# Fitting a minibinder to an archaeal ASCH domain

This site on an ASCH domain-containing protein from Euryarchaeota posed a mixed chemical problem. Lysines and exposed backbone groups lay beside methionine, isoleucine and tryptophan side chains, so a binder had to cover nonpolar surface without stranding polar groups.

Target sequence: MKGLIVRQPYAKWIVEGKKSWEIRKMPTKIRGKIVIISEKKALGTVEIVDVLGPFTPEELSKHENKHLASYEFLKRYSNGKKLYAWVLANPQKFENPIDVEIPNGAQIWVNLRGFTL

Starting binder, 72 residues: SMKEEIAEMIDGFDAQDVFEYIQQVYYDNELNAEEMGVVLQIVLDIAKVEEGYSDEQLAKLTEFFKNLVENN

Predicted starting complex, target first:
């Protein structure tokens, strides 16, 4: 099972279903169910169903209801580059967050071997 | 080409973004160590020649790659 590392509060908002677009500097080919990880805890699952973009921060500001990131955050995060929206569906929040081990140097993705739902 | 696609993607990336890109390519394509070695060499060449990375930054990228492949 693949885990996606997401900073708070965005990780919480994803598993709660409030944030349906995860904004990243690059697209992904990964589709289907992933675990959302923040601060070494698995918070729930979500499905990547599509990738949209590239977008400017200005273009993304028109979709703030989906990604929940301010225009000012997007401008700073992008650093002059265009961004991609990873479209998320079917969020499932765990009743209790699950502690996970994150390998040193893990950046975005983690393989959660033996993790079952 | 793959080299041109990689160059366009990482143009203007800082070192952290390049680390994230390498990991993204690895997970997107489920590459083996040999296949990732080709990608790493392209990234190192671009980083050194076009982005002006220091020898220390290039060594950190190489170490990150080794850990990624060896621990997955």
């Amino acid at each position: 099972m693949k885990g996606l590392i997401v900073r708070q509060p965005y990780a919480k908002w994803i598993v709660e279903g409030k944030k349906s677009w995860e904004i990243r500097k690059m697209p992904t080919k990964i589709r289907g169910k992933i675990v959302i990880i923040s601060e070494k805890k698995a918070l729930g699952t979500v499905e990547i169903v599509d990738v949209l973009g590239p977008f400017t921060p200005e273009e993304l500001s028109k979709h703030e209801n989906k990604h929940l990131a301010s225009y000012e955050f997007l401008k700073r995060y992008s650093n002059g580059k265009k961004l991609y929206a990873w479209v998320l569906a079917n969020p499932q929040k765990f009743e209790n967050p699950i502690d996970v081990e994150i390998p040193n140097g893990a950046q975005i993705w983690v393989n959660l071997r033996g993790f079952t739902l | 080409s793959m080299k041109e696609e990689i160059a366009e993607m990482i143009d203007g990336f800082d070192a952290q973004d390049v680390f994230e890109y390498i990991q993204q390519v690895y997970y997107d394509n489920e590459l083996n160590a040999e296949e990732m070695g080709v990608v790493l060499q392209i990234v190192l060449d671009i980083a050194k020649v076009e982005e002006g990375y220091s020898d220390e930054q290039l060594a950190k990228l190489t170490e990150f790659f080794k850990n990624l492949v060896e621990n997955n």

All structures and effects here came from computer prediction, and none was measured. Each variant was made from the parent sequence, meaning the best design up to that point. Residues belong to the binder unless assigned to the target.

## F13T, Q16E and F19N

Loop residue F13 rested against target M26 and K81. In helix 2, Q16 hydrogen-bonded to target Q107, and F19 lay against it. Computed binding fell sharply. T13 and N19 only grazed the target, E16 had no stable partner, and Q23 lost its hold on target Q107. Removing both rings probably cost packing, though Q16E may have contributed.

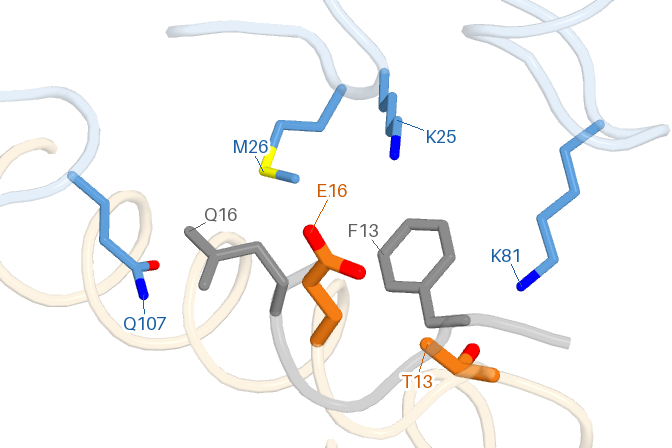
F13T and Q16E near target M26, K81 and Q107, with old side chains gray, new ones orange and target residues blue. Here and below, any dashes link polar atoms that lie close in one sampled model; some don't hold up in repeat predictions, and the text doesn't count them.

## D11K, E20K and Q24E

The loop backbone at D11 bonded to target K81. In helix 2, E20 touched target I108, while Q24 lay against target M26, W86 and W109 and hydrogen-bonded to target T28 and W109. The variant was predicted to diminish binding. Those hydrogen bonds survived, but E24 lost its tryptophan packing and Y27 loosened. Partly burying a charge at position 24 was one possible cost.

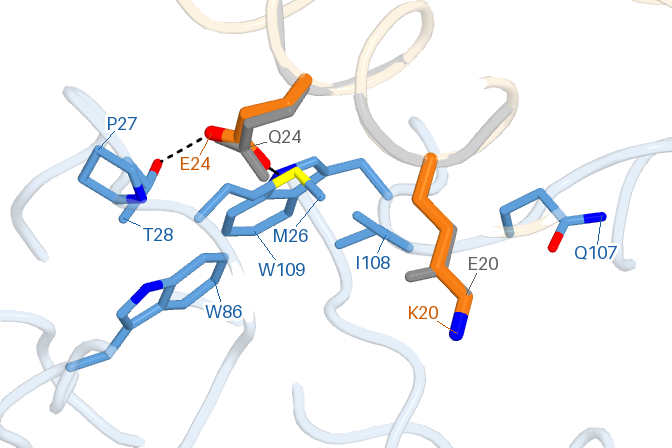
Q24E and E20K near target M26, T28, I108 and W109.

## D28Q

D28, at the end of helix 2, touched target T28 and K29, hydrogen-bonding to the former and to the latter's backbone. Predicted binding dropped steeply. Q28 kept the backbone bond but left target T28 for target I30, suggesting that this loop needed aspartate's shorter reach, its charge, or both.

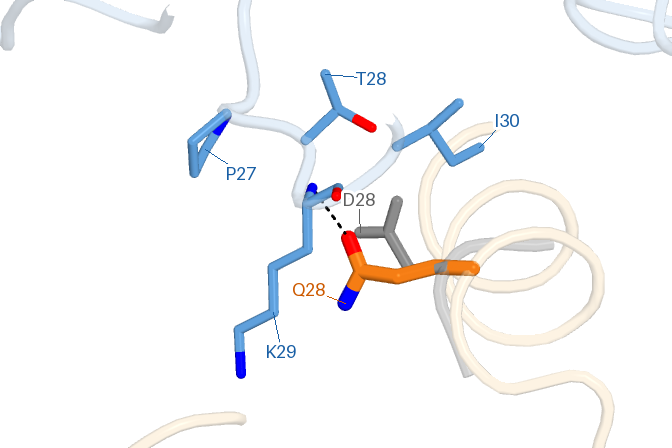
D28Q beside target T28, K29 and I30.

## E20G, Y27F and F64R

E20 touched target I108. Y27 in helix 2 covered target K2, W109, V110 and N111, bonding to the last one's backbone, and F64 in helix 4 met target G105 and Q107. Computed binding went up, and this became the parent sequence.

F27 kept the packing without the hydrogen bond, G20 made only glancing contact, and R64 hydrogen-bonded to target Q107. Removing a carboxylate beside nonpolar surface or adding a polar partner may have helped, but the effects were not separated.

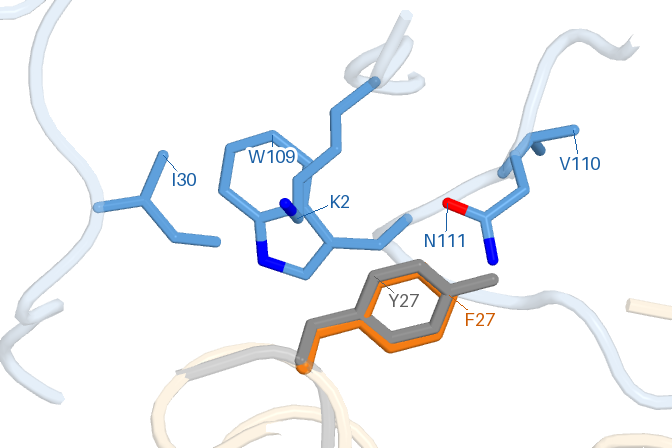
Y27F against target K2, W109, V110 and N111.

## D28Q with G20, F27 and R64 present

D28 still hydrogen-bonded to target T28 and the target K29 backbone. Glutamine was predicted to diminish binding greatly. The binder could not be placed reliably, leaving no contacts to interpret.

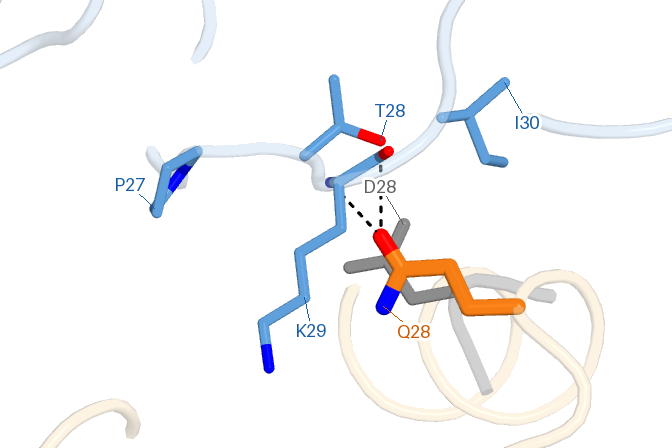
D28Q near target P27, T28 and K29.

## F19H, D28T and N67H

F19 lay against target G105 and Q107, D28 held target T28 and K29, and N67 in helix 4 brushed target N104. Computed binding went far down, and no dependable arrangement emerged. Losing the aspartate was a plausible cause, though not an isolated one.

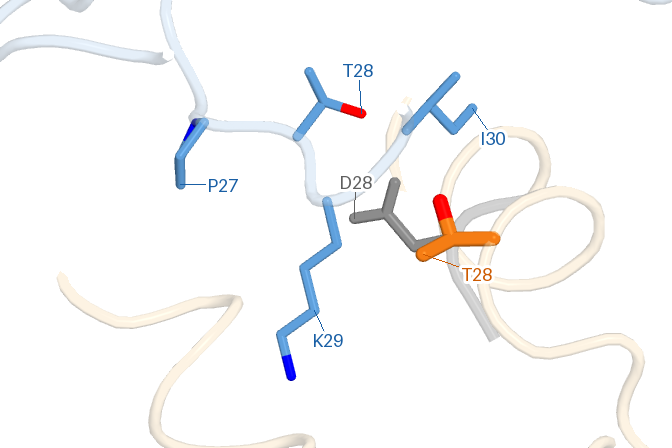
D28T beside target T28, K29 and I30.

## Q24L

Q24 fitted among target M26, T28 and W86, hydrogen-bonding to target T28 and W109. Leucine lowered predicted binding. It touched target M26, W86 and I108 but could not supply those bonds, and nonpolar contact apparently failed to compensate.

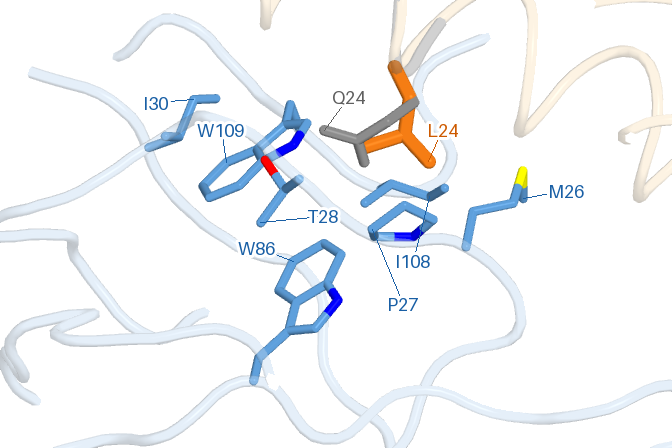
Q24L among target M26, T28, W86, I108 and W109.

## Q23N, Q24N and F27V

Q23 in helix 2 bonded to the target backbone from Q107 to W109, Q24 bridged target T28 and W109, and F27 covered target K2 and W109 through N111. Shortening all three was predicted to diminish binding severely. N23 kept the bonds but lost its packing, N24 released target T28, and V27 no longer reached target V110 or N111. Side-chain reach seemed to matter along this face.

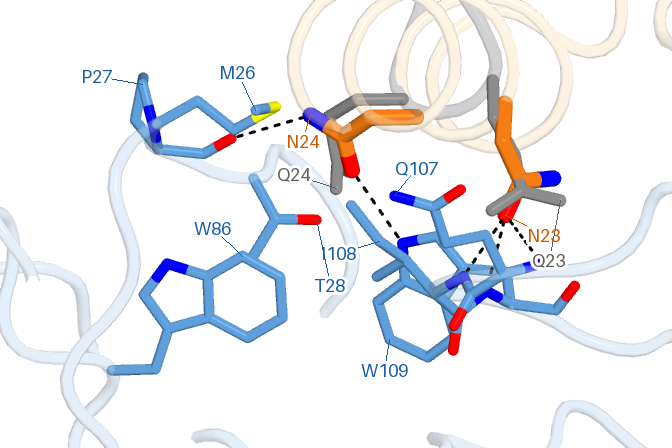
Q24N and Q23N near target T28, Q107, I108 and W109.

## M9E

M9 in helix 1 only skimmed target K25, M26, P27, K81 and Y84. Computed binding went down. E9 found no lasting partner despite the nearby lysines, and Q24 lost its packing against target T28. This partly nonpolar patch probably suited methionine better than a carboxylate.

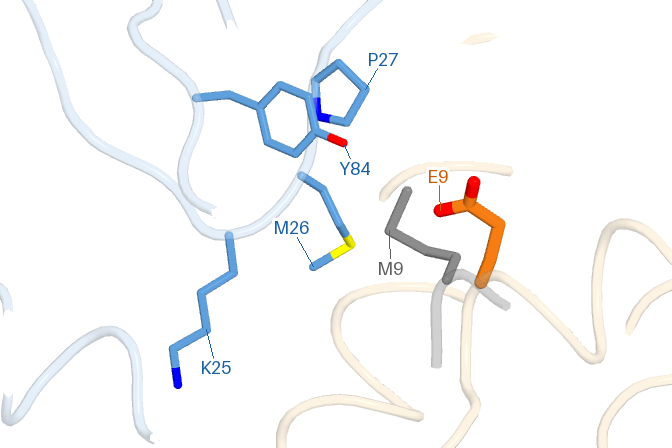
M9E near target K25, M26, P27 and Y84.

## G20N

G20 made light contact with target M26, Q107 and I108. Predicted binding was essentially unchanged, and the parent sequence kept glycine. N20 settled against target I108 while Q16 and R64 lost their bonds to target Q107, so gain and loss may have cancelled.

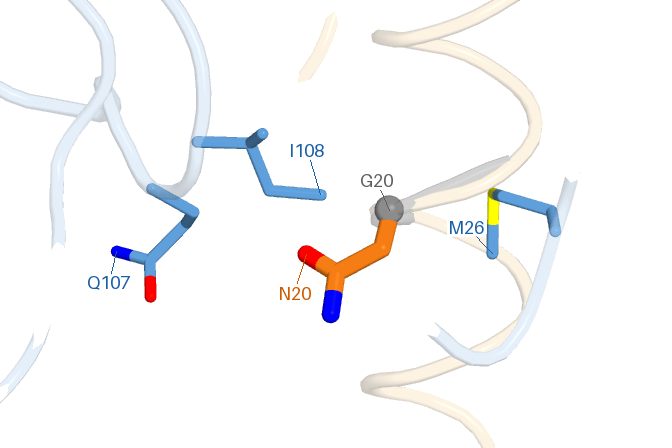
G20N facing target M26, Q107 and I108.

## D11L

D11 bonded to target K81 through its own backbone. Leucine was predicted to boost binding and joined the parent sequence. The backbone bond persisted. In the loop after helix 2, E30 switched its salt bridge from target K2 to target K29, and N29 lost its bond to that lysine. The local contacts did not explain the gain.

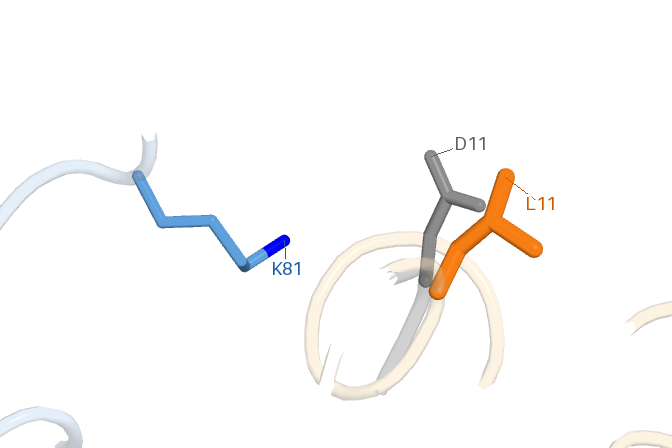
D11L beside target K81.

## D28Q with L11 present

D28 remained bonded to target T28 and the target K29 backbone. Once again, computed binding fell sharply. No reliable complex emerged, consistent with the target loop's apparent preference for a short carboxylate.

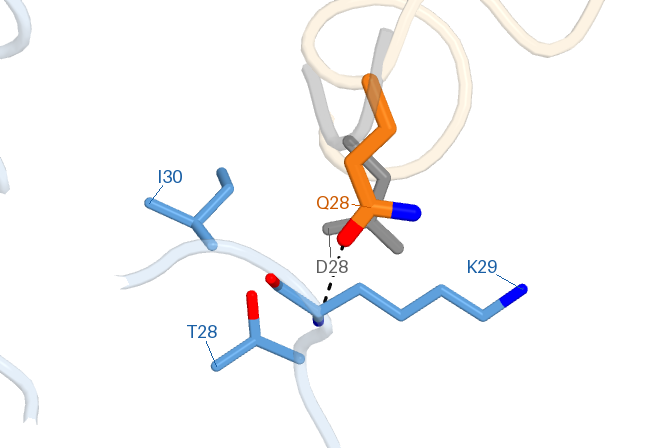
D28Q next to target T28, K29 and I30.

## Q23N, Q24H and D28Q

Q23 held the target backbone from Q107 to W109, while Q24 and D28 both bonded to target T28. The substitutions brought a large fall in predicted binding. N23 lost the bond to target I108, and neither H24 nor Q28 hydrogen-bonded to target T28. Given its effect alone, D28Q could have accounted for much of this.

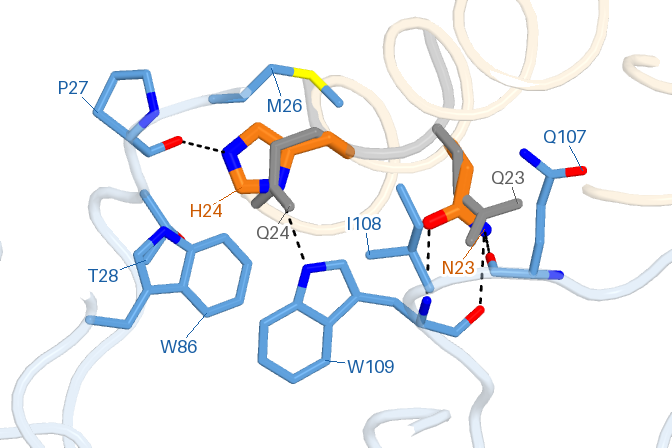
Q24H and Q23N near target P27, T28, I108 and W109.

## G12E, E30W and N72H

Among these loop residues, G12 had no regular partner, E30 paired with target K29, and the terminal N72 bonded to target N111 and R113. Modelled binding declined steeply. Tryptophan could not preserve the salt bridge, but without a trustworthy placement the cause remained open.

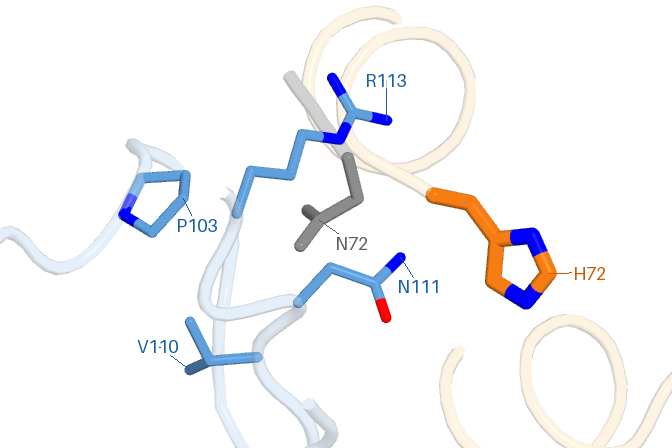
N72H near target P103, V110, N111 and R113.

## Q24H

Q24 linked target T28 and W109 by hydrogen bonds. Histidine was predicted to diminish binding. It retained the packing and the bond to target W109, but bonded to the target P27 backbone in place of target T28. As with leucine, the broken bridge was a likely cost.

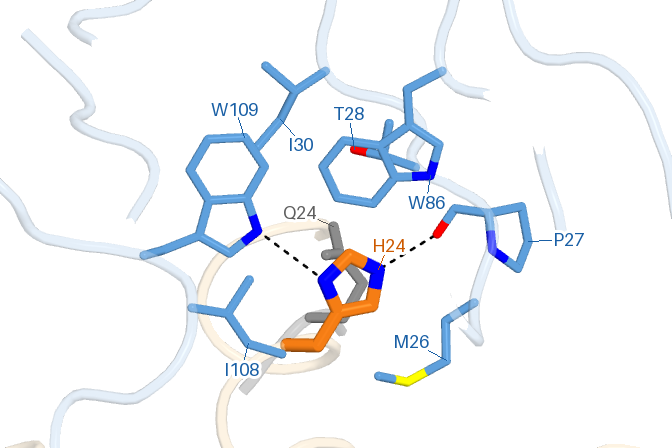
Q24H among target P27, T28, W86 and W109.

## Q16E, G20E and F27Y

The Q16 backbone bonded to target Q107, G20 sat lightly by target I108, and F27 covered target K2 and W109 through N111. Computed binding decreased. E16 bonded to target Q107, E20 pressed on target M26 and I108, and Y27 left target V110 and N111. Q23 also lost target I108, hinting that the helix sat less favorably.

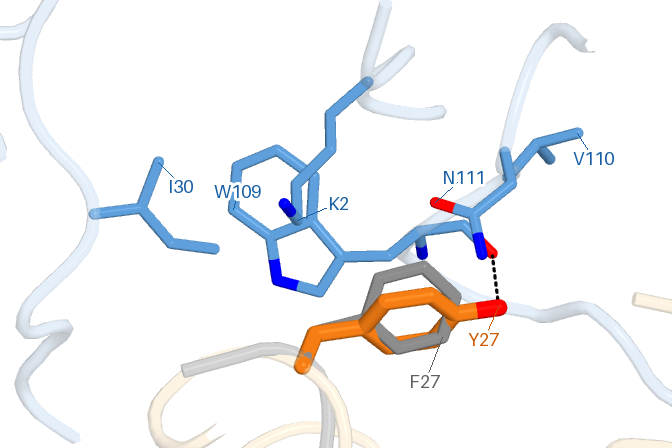
F27Y against target K2, W109, V110 and N111.

## L11Y, Q16R and Q24R

The backbones of L11 and Q16 bonded to target K81 and Q107, respectively, and Q24 bridged target T28 and W109. This variant was predicted to diminish binding greatly, and its position on the target was uncertain. Arginine may have been too large for position 24, though the other substitutions could share the blame.

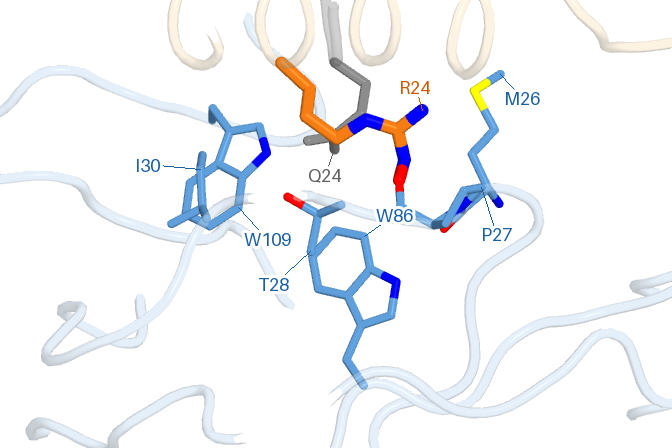
Q24R near target M26, T28, W86 and W109.

## F19K

The F19 ring lay against target Q107. With lysine, computed binding went down. K19 scarcely reached that glutamine, and E30 lost its salt bridge to target K29. A flat ring probably offered a better packing surface than a flexible, charged chain.

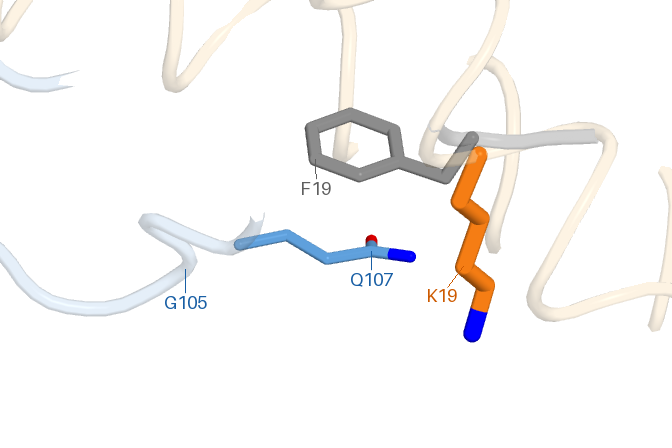
F19K beside target G105 and Q107.

## What this target wants from a binder

The best design carried D11L, E20G, Y27F and F64R. Its interface was modelled with confidence, and its predicted binding was far better than at the start.

Final sequence: SMKEEIAEMILGFDAQDVFGYIQQVYFDNELNAEEMGVVLQIVLDIAKVEEGYSDEQLAKLTERFKNLVENN

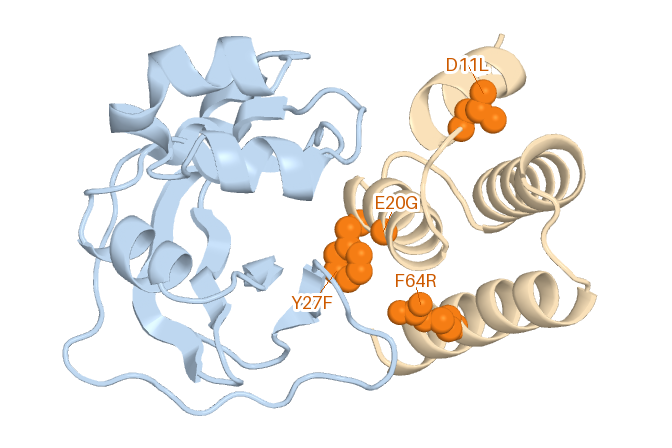
The final complex, with the target pale blue, the binder pale orange and the side chains that differ from the start as orange spheres.

The predictions favored an interface carried by helix 2. It used glutamine at 23 for the target backbone from Q107 to W109, glutamine at 24 to bridge target T28 and W109, and aspartate at 28 for target T28 and K29. Phenylalanines at 19 and 27 supplied packing on either side. Outside that helix, methionine at 9 and leucine at 11 were preferred to the acidic residues compared with them.

Support for G20, Q23, F27 and R64 came only from combined substitutions, and position 20 also accepted asparagine. The predictions argued most strongly against replacing D28, and also against breaking the Q24 bridge, shortening the central side chains together or removing the ring at 19. Although the site was rich in lysine, no variant that introduced an acidic residue raised computed binding.